A minibinder against ATP synthase subunit delta

The target was ATP synthase subunit delta from Candidatus Woesebacteria, or possibly one domain of it.

Target sequence: MYEGLFQKIRTGWELDQLSSEIVLLQNSLYEDKGEVINNVLNNKIRSWVAKEMALEMERAGMSWSDYLEGLEKRMAGLDKVFITLAFEPSDYFLQKIHQIICTMVGKYVILDIGFDSSIIGGLILHYKGLYADYSFRRIFEKNFSQSRAMFLKVLEGSNKLPRTKSHRYSSALR

The starting binder had 77 residues and met the target with two helices.

Starting sequence: DEDEIEAAFIKLREEFRKKAEELFEEFIETLDNIVESSEKENREEKRRRFRRAFRRFIEKLIKLAKEFLKKVEEIIN

The site was largely hydrophobic. The binder's first helix ran past target residues Y92, F93, K96 and I100 and reached V154 and L155, while the second lay along Y134, I139, F144 and F151. All structures and binding effects here are model predictions, and experiments might show otherwise.

The first design was D32M+K46H. Binder D32 formed a salt bridge with target K96, and K46 only grazed target T103. The variant was predicted to be a weaker binder than the start. Methionine reached K96, Q99 and I100, but the salt bridge was gone and binder V35 lost I100. The added bulk may have crowded its neighbor.

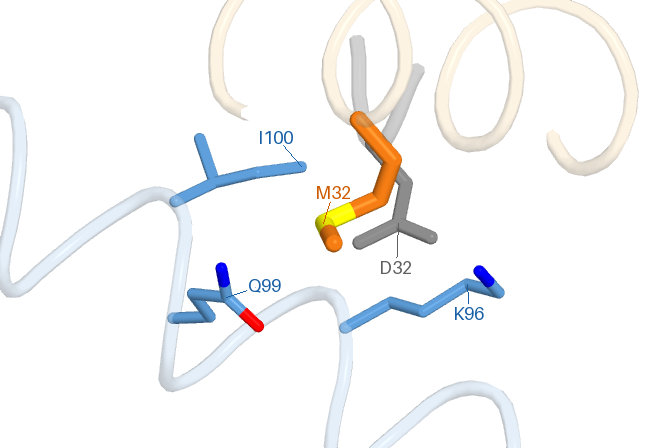
D32M with target K96, Q99 and I100, showing the old side chain in gray, the new in orange and target residues in blue. Throughout, dashed lines are the polar contacts of just the one model drawn; only those that persist from model to model count as bonds in the text.

Next came R13K+K66W. Binder R13 rested against target V154, L155 and G157, and K66 against F144. Predicted binding was reduced. Tryptophan stayed on F144, while K13 made a hydrogen bond to the V154 backbone but gave up arginine's broader packing, a plausible cost.

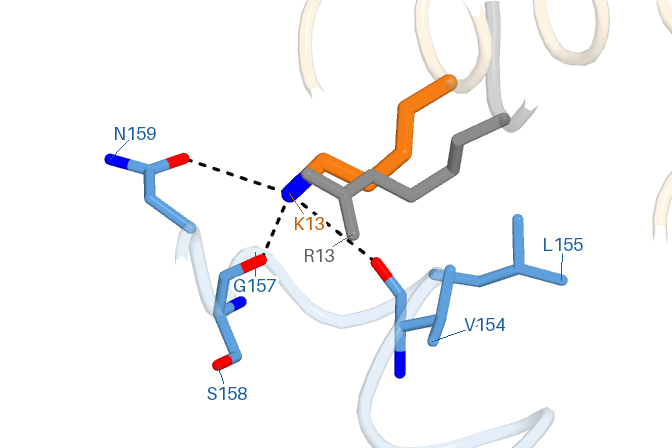
R13K near target V154, L155 and G157.

R13K+F24H+I58F repeated that lysine, and also altered binder F24, which lay on target G122 and F136, and I58, which lay on I139. The combination sharply lowered predicted affinity. No reliable pose emerged. Polar histidine may have suited its hydrophobic surroundings poorly, though any of the three changes could have contributed.

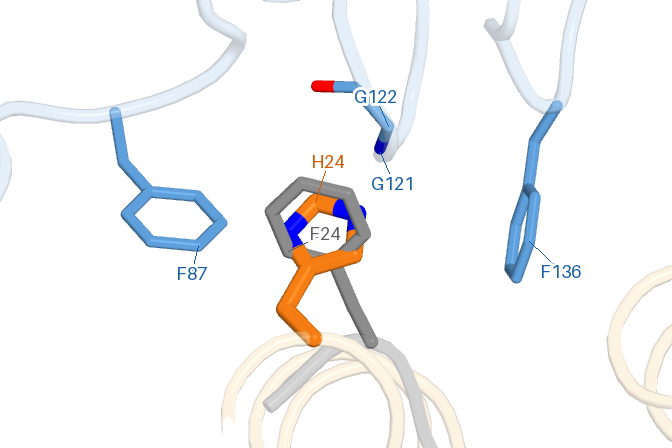
F24H near target G122 and F136.

F24K+K46R replaced the same phenylalanine, along with the lysine at the edge of target T103. This was a far worse binder in the modelling, again without a trustworthy pose. Burying a charge at position 24 seemed a likelier cause than the conservative change at 46.

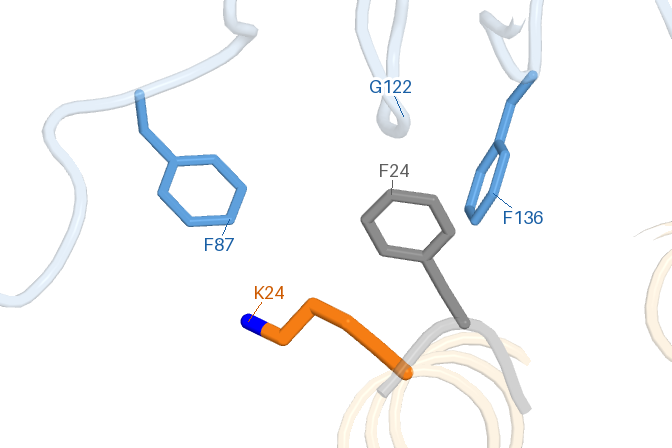
F24K near target G122 and F136.

Then came L69E, at a second-helix leucine touching target S147 and F151. The prediction was a large drop in binding. The binder could not be placed with confidence, so the structure offered no explanation.

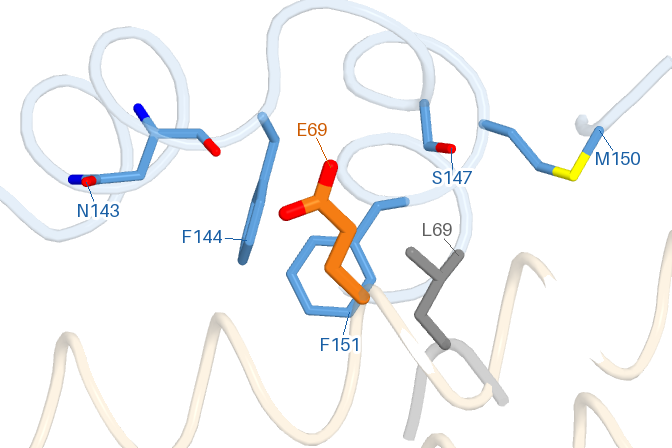
L69E near target F144, S147 and F151.

L31Q changed a first-helix leucine that sat against target I100. Carrying it, the binder was expected to bind far worse than the start. The pose was again uncertain, perhaps because an amide was a poor partner for isoleucine.

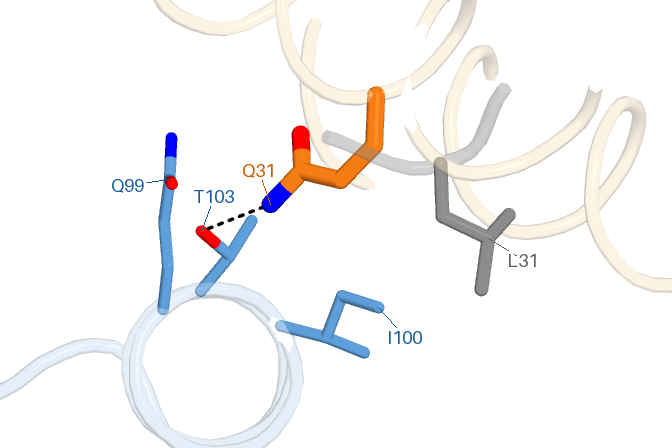
L31Q near target Q99, I100 and T103.

In E21K+E25Q, binder E21 had no lasting target contact and E25 leaned on F93. The variant was about the same as the start in predicted binding. K21 remained free and Q25 kept F93, suggesting that neither negative charge was needed. The change was not kept.

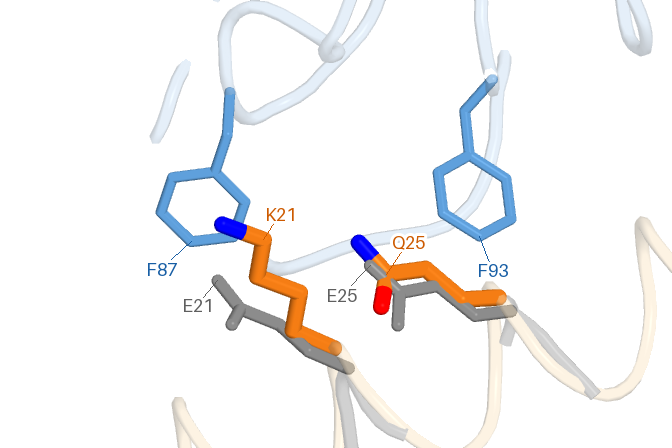
E21K+E25Q with target F87 and F93.

A65G removed a binder methyl group nestled among target F140, F144 and F151. Computed binding was maintained. Glycine only brushed those rings and binder I62 lost F144, so these contacts apparently contributed little. The start remained the best design so far.

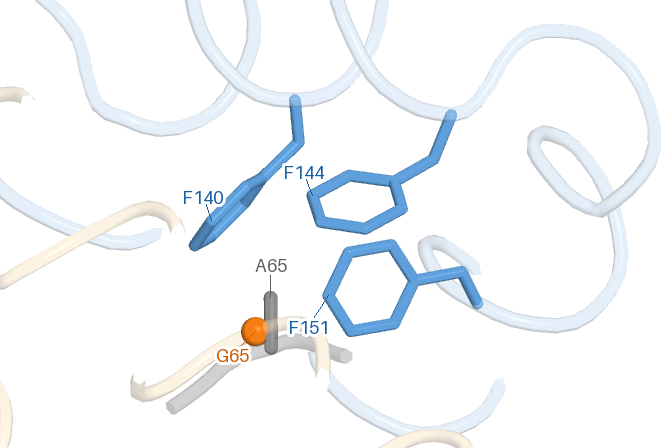
A65G with target F140, F144 and F151.

D32A+F54R replaced the binder's salt-bridge partner for target K96 and the ring that lay against Y134. The pair raised predicted affinity and was carried forward. A32 still touched K96, whose salt bridges with binder D32 and E29 gave way to one with E36. R54 had no stable contact. A small residue at 32 may have let the lysine settle differently, but neither change was tried alone.

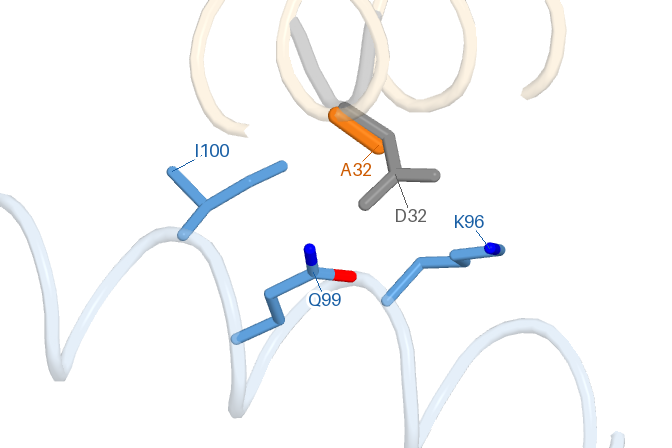
D32A with target K96, Q99 and I100.

On that new base, E29I replaced a binder glutamate that hydrogen-bonded to target Y92 and lay against both Y92 and F93. It was a worse binder by prediction than the best design so far. Isoleucine, which cannot make that bond, hardly reached Y92. Aromatic neighbors were evidently not enough to favor a hydrophobic side chain.

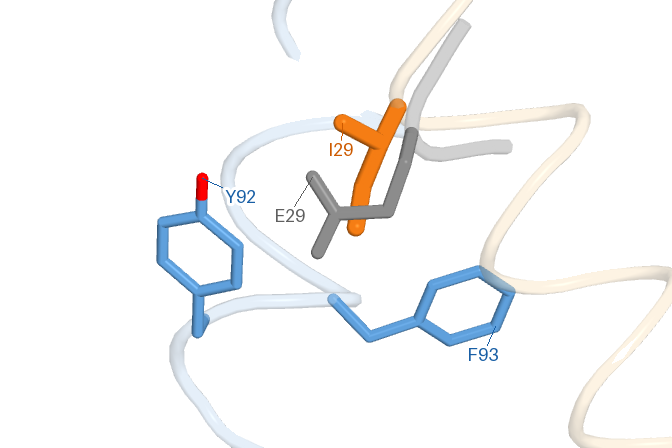
E29I with target Y92 and F93.

A65G was then tried on this base, where the alanine still faced target F140, F144 and F151. The prediction was essentially no effect. Glycine again loosened those contacts, while binder F9 gained V154. With no advantage, alanine stayed.

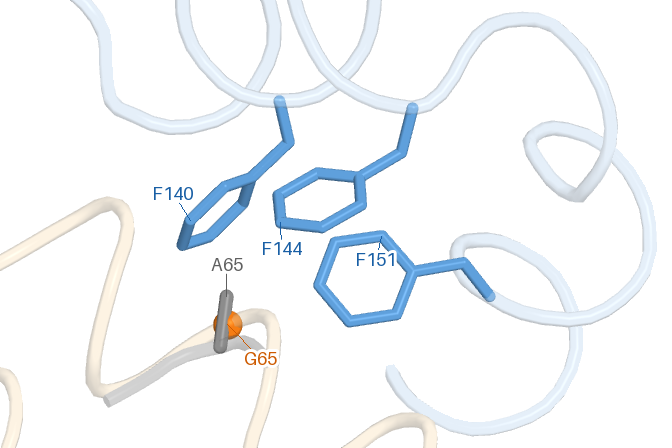
A65G with target F140, F144 and F151.

L31Q+L69E combined two earlier changes, at the leucine on target I100 and the one now on F144, S147 and F151. Carrying both, the binder was modelled to bind worse than the best design so far. Q31 still met I100, E69 kept only F151, and binder V72 lost M150. Both changes removed hydrophobic surface, but their shares of the loss could not be separated.

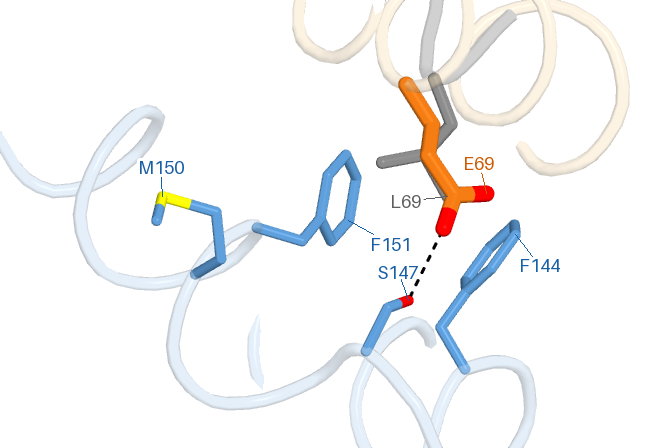
L69E near target F144, S147 and F151.

A20V+L31Y enlarged binder A20, which touched target F136, and L31, on I100. The variant was predicted to be weaker than the best design so far. Tyrosine kept I100, but valine left F136 and only skimmed I120 and G121. Despite new contacts elsewhere, one or both replacements may have been too bulky.

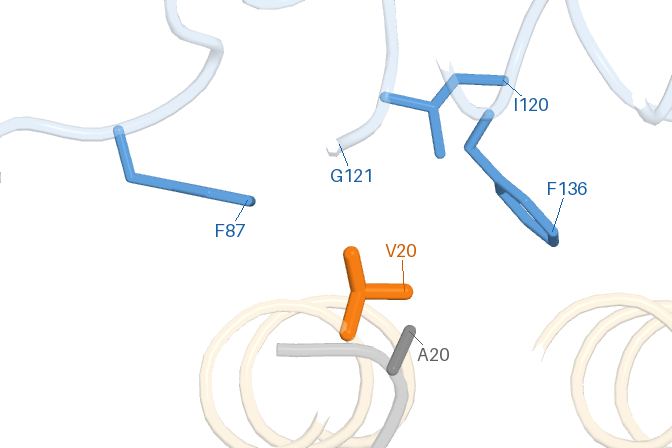
A20V near target I120, G121 and F136.

Next was E21Q+L61M+I62L. Binder E21 by now touched target F87, L61 lay on F136, I139 and F140, and I62 met N143. Predicted binding was enhanced, and all three changes were kept. Q21 made little contact with F87, M61 lay along S135, F136 and I139, and L62 touched I139 and N143. Binder F16 gained I120 and F136, and F24 traded F136 for I97, while F57 and I58 lost contacts. Flexible methionine may have allowed this repacking, though this design alone could not show it.

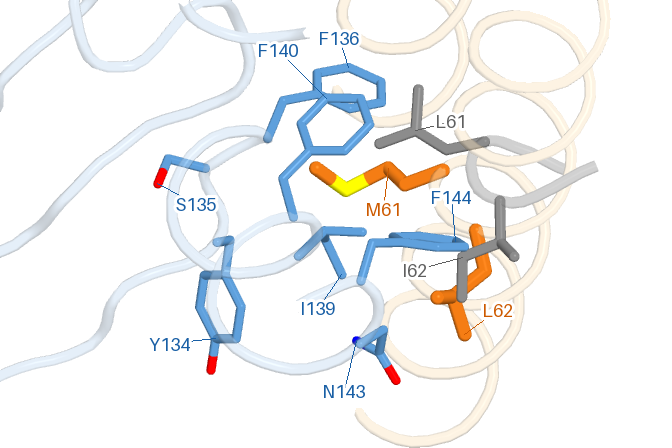
L61M+I62L with target S135, F136, I139, F140 and N143.

F24I+V35I followed. Binder F24 now sat among target L85, I97, G122 and L123, and V35 against Q99, I100 and T103. The pair greatly reduced computed affinity. I24 reached only G121 and G122, and I35 lost Q99. Isoleucine probably could not fill the space the ring had occupied, so hydrophobicity alone seemed insufficient.

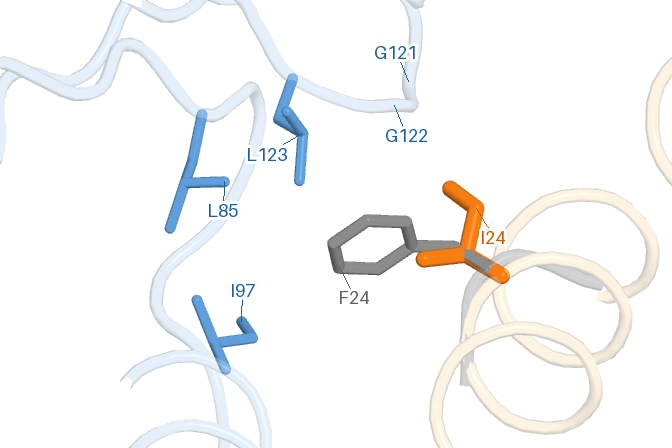
F24I near target L85, I97, G122 and L123.

L69E was then applied alone to the best design so far, whose leucine touched target F144 and F151. This was a better binder by prediction, and it was kept. Glutamate held both rings, presumably through its methylene groups, while binder I28 lost I100. The contacts did not explain the gain. Since the same change had been very costly in the starting design, its effect appeared to depend on the rest of the binder.

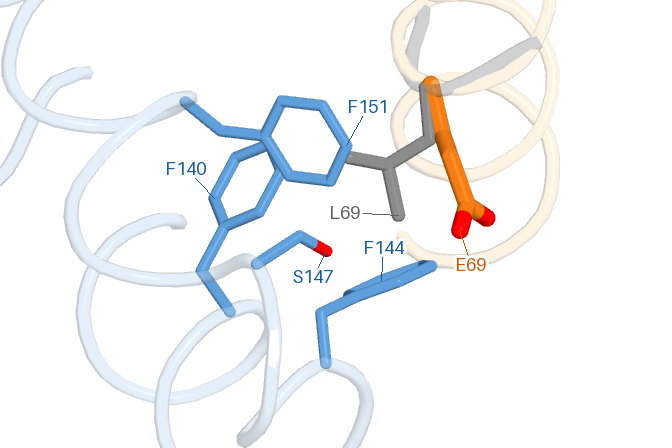
L69E near target F144 and F151.

M61L restored leucine in place of the binder methionine lying on target S135, F136 and I139. The prediction was reduced binding. The pose shifted: L61 regained F140 and binder F24 returned to F136, but F24 lost L85, and F16 lost I120 and F136. This single reversal supported a role for methionine in the earlier repacking, and M61 stayed.

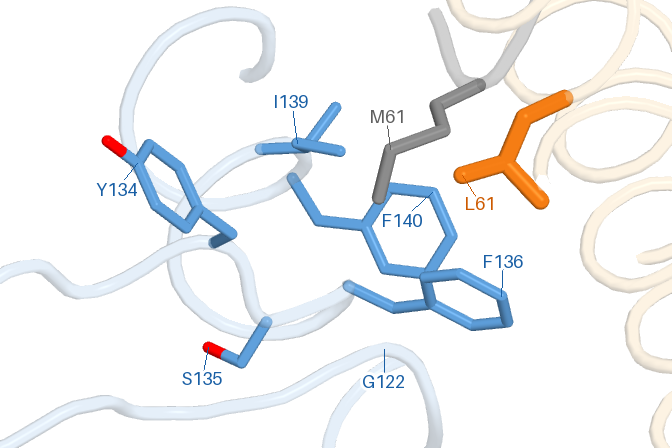
M61L near target S135, F136, I139 and F140.

The best design overall therefore carried E21Q+D32A+F54R+L61M+I62L+L69E. It was predicted to bind far better than the start, with a confidently modelled interface in which binder R54 now hydrogen-bonded to target Y134.

Final sequence: DEDEIEAAFIKLREEFRKKAQELFEEFIETLANIVESSEKENREEKRRRFRRARRRFIEKMLKLAKEFEKKVEEIIN

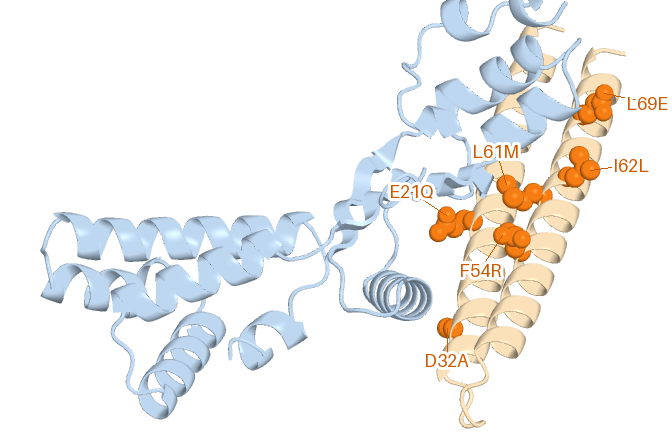
The final complex, with the target in pale blue, the binder in pale orange and side chains that differ from the start as orange spheres.

For this target, the predictions favored a hydrophobic center with closely fitted side chains. Binder F24 lay against target L85, I97 and L123, L31 against I100, and M61 along F136 and I139, where it outperformed leucine. F16 and F68 covered F140 and L155, though neither was varied. Around that center, the favored design had polar partners: R13 for the V154 backbone, E29 for Y92, and E36 for K96, with a small alanine nearby at 32.

The predictions argued against glutamine at 31 and isoleucine at 29. Every design that replaced F24, put lysine at 13, or added bulk at 20, 31 or 32 also fared worse, although each included other changes. Binder positions 21 and 25 tolerated the polar replacements tried, and 65 accepted either alanine or glycine. Glutamate at 69 was favored only after the interface had repacked, so a change rejected early could be worth trying again.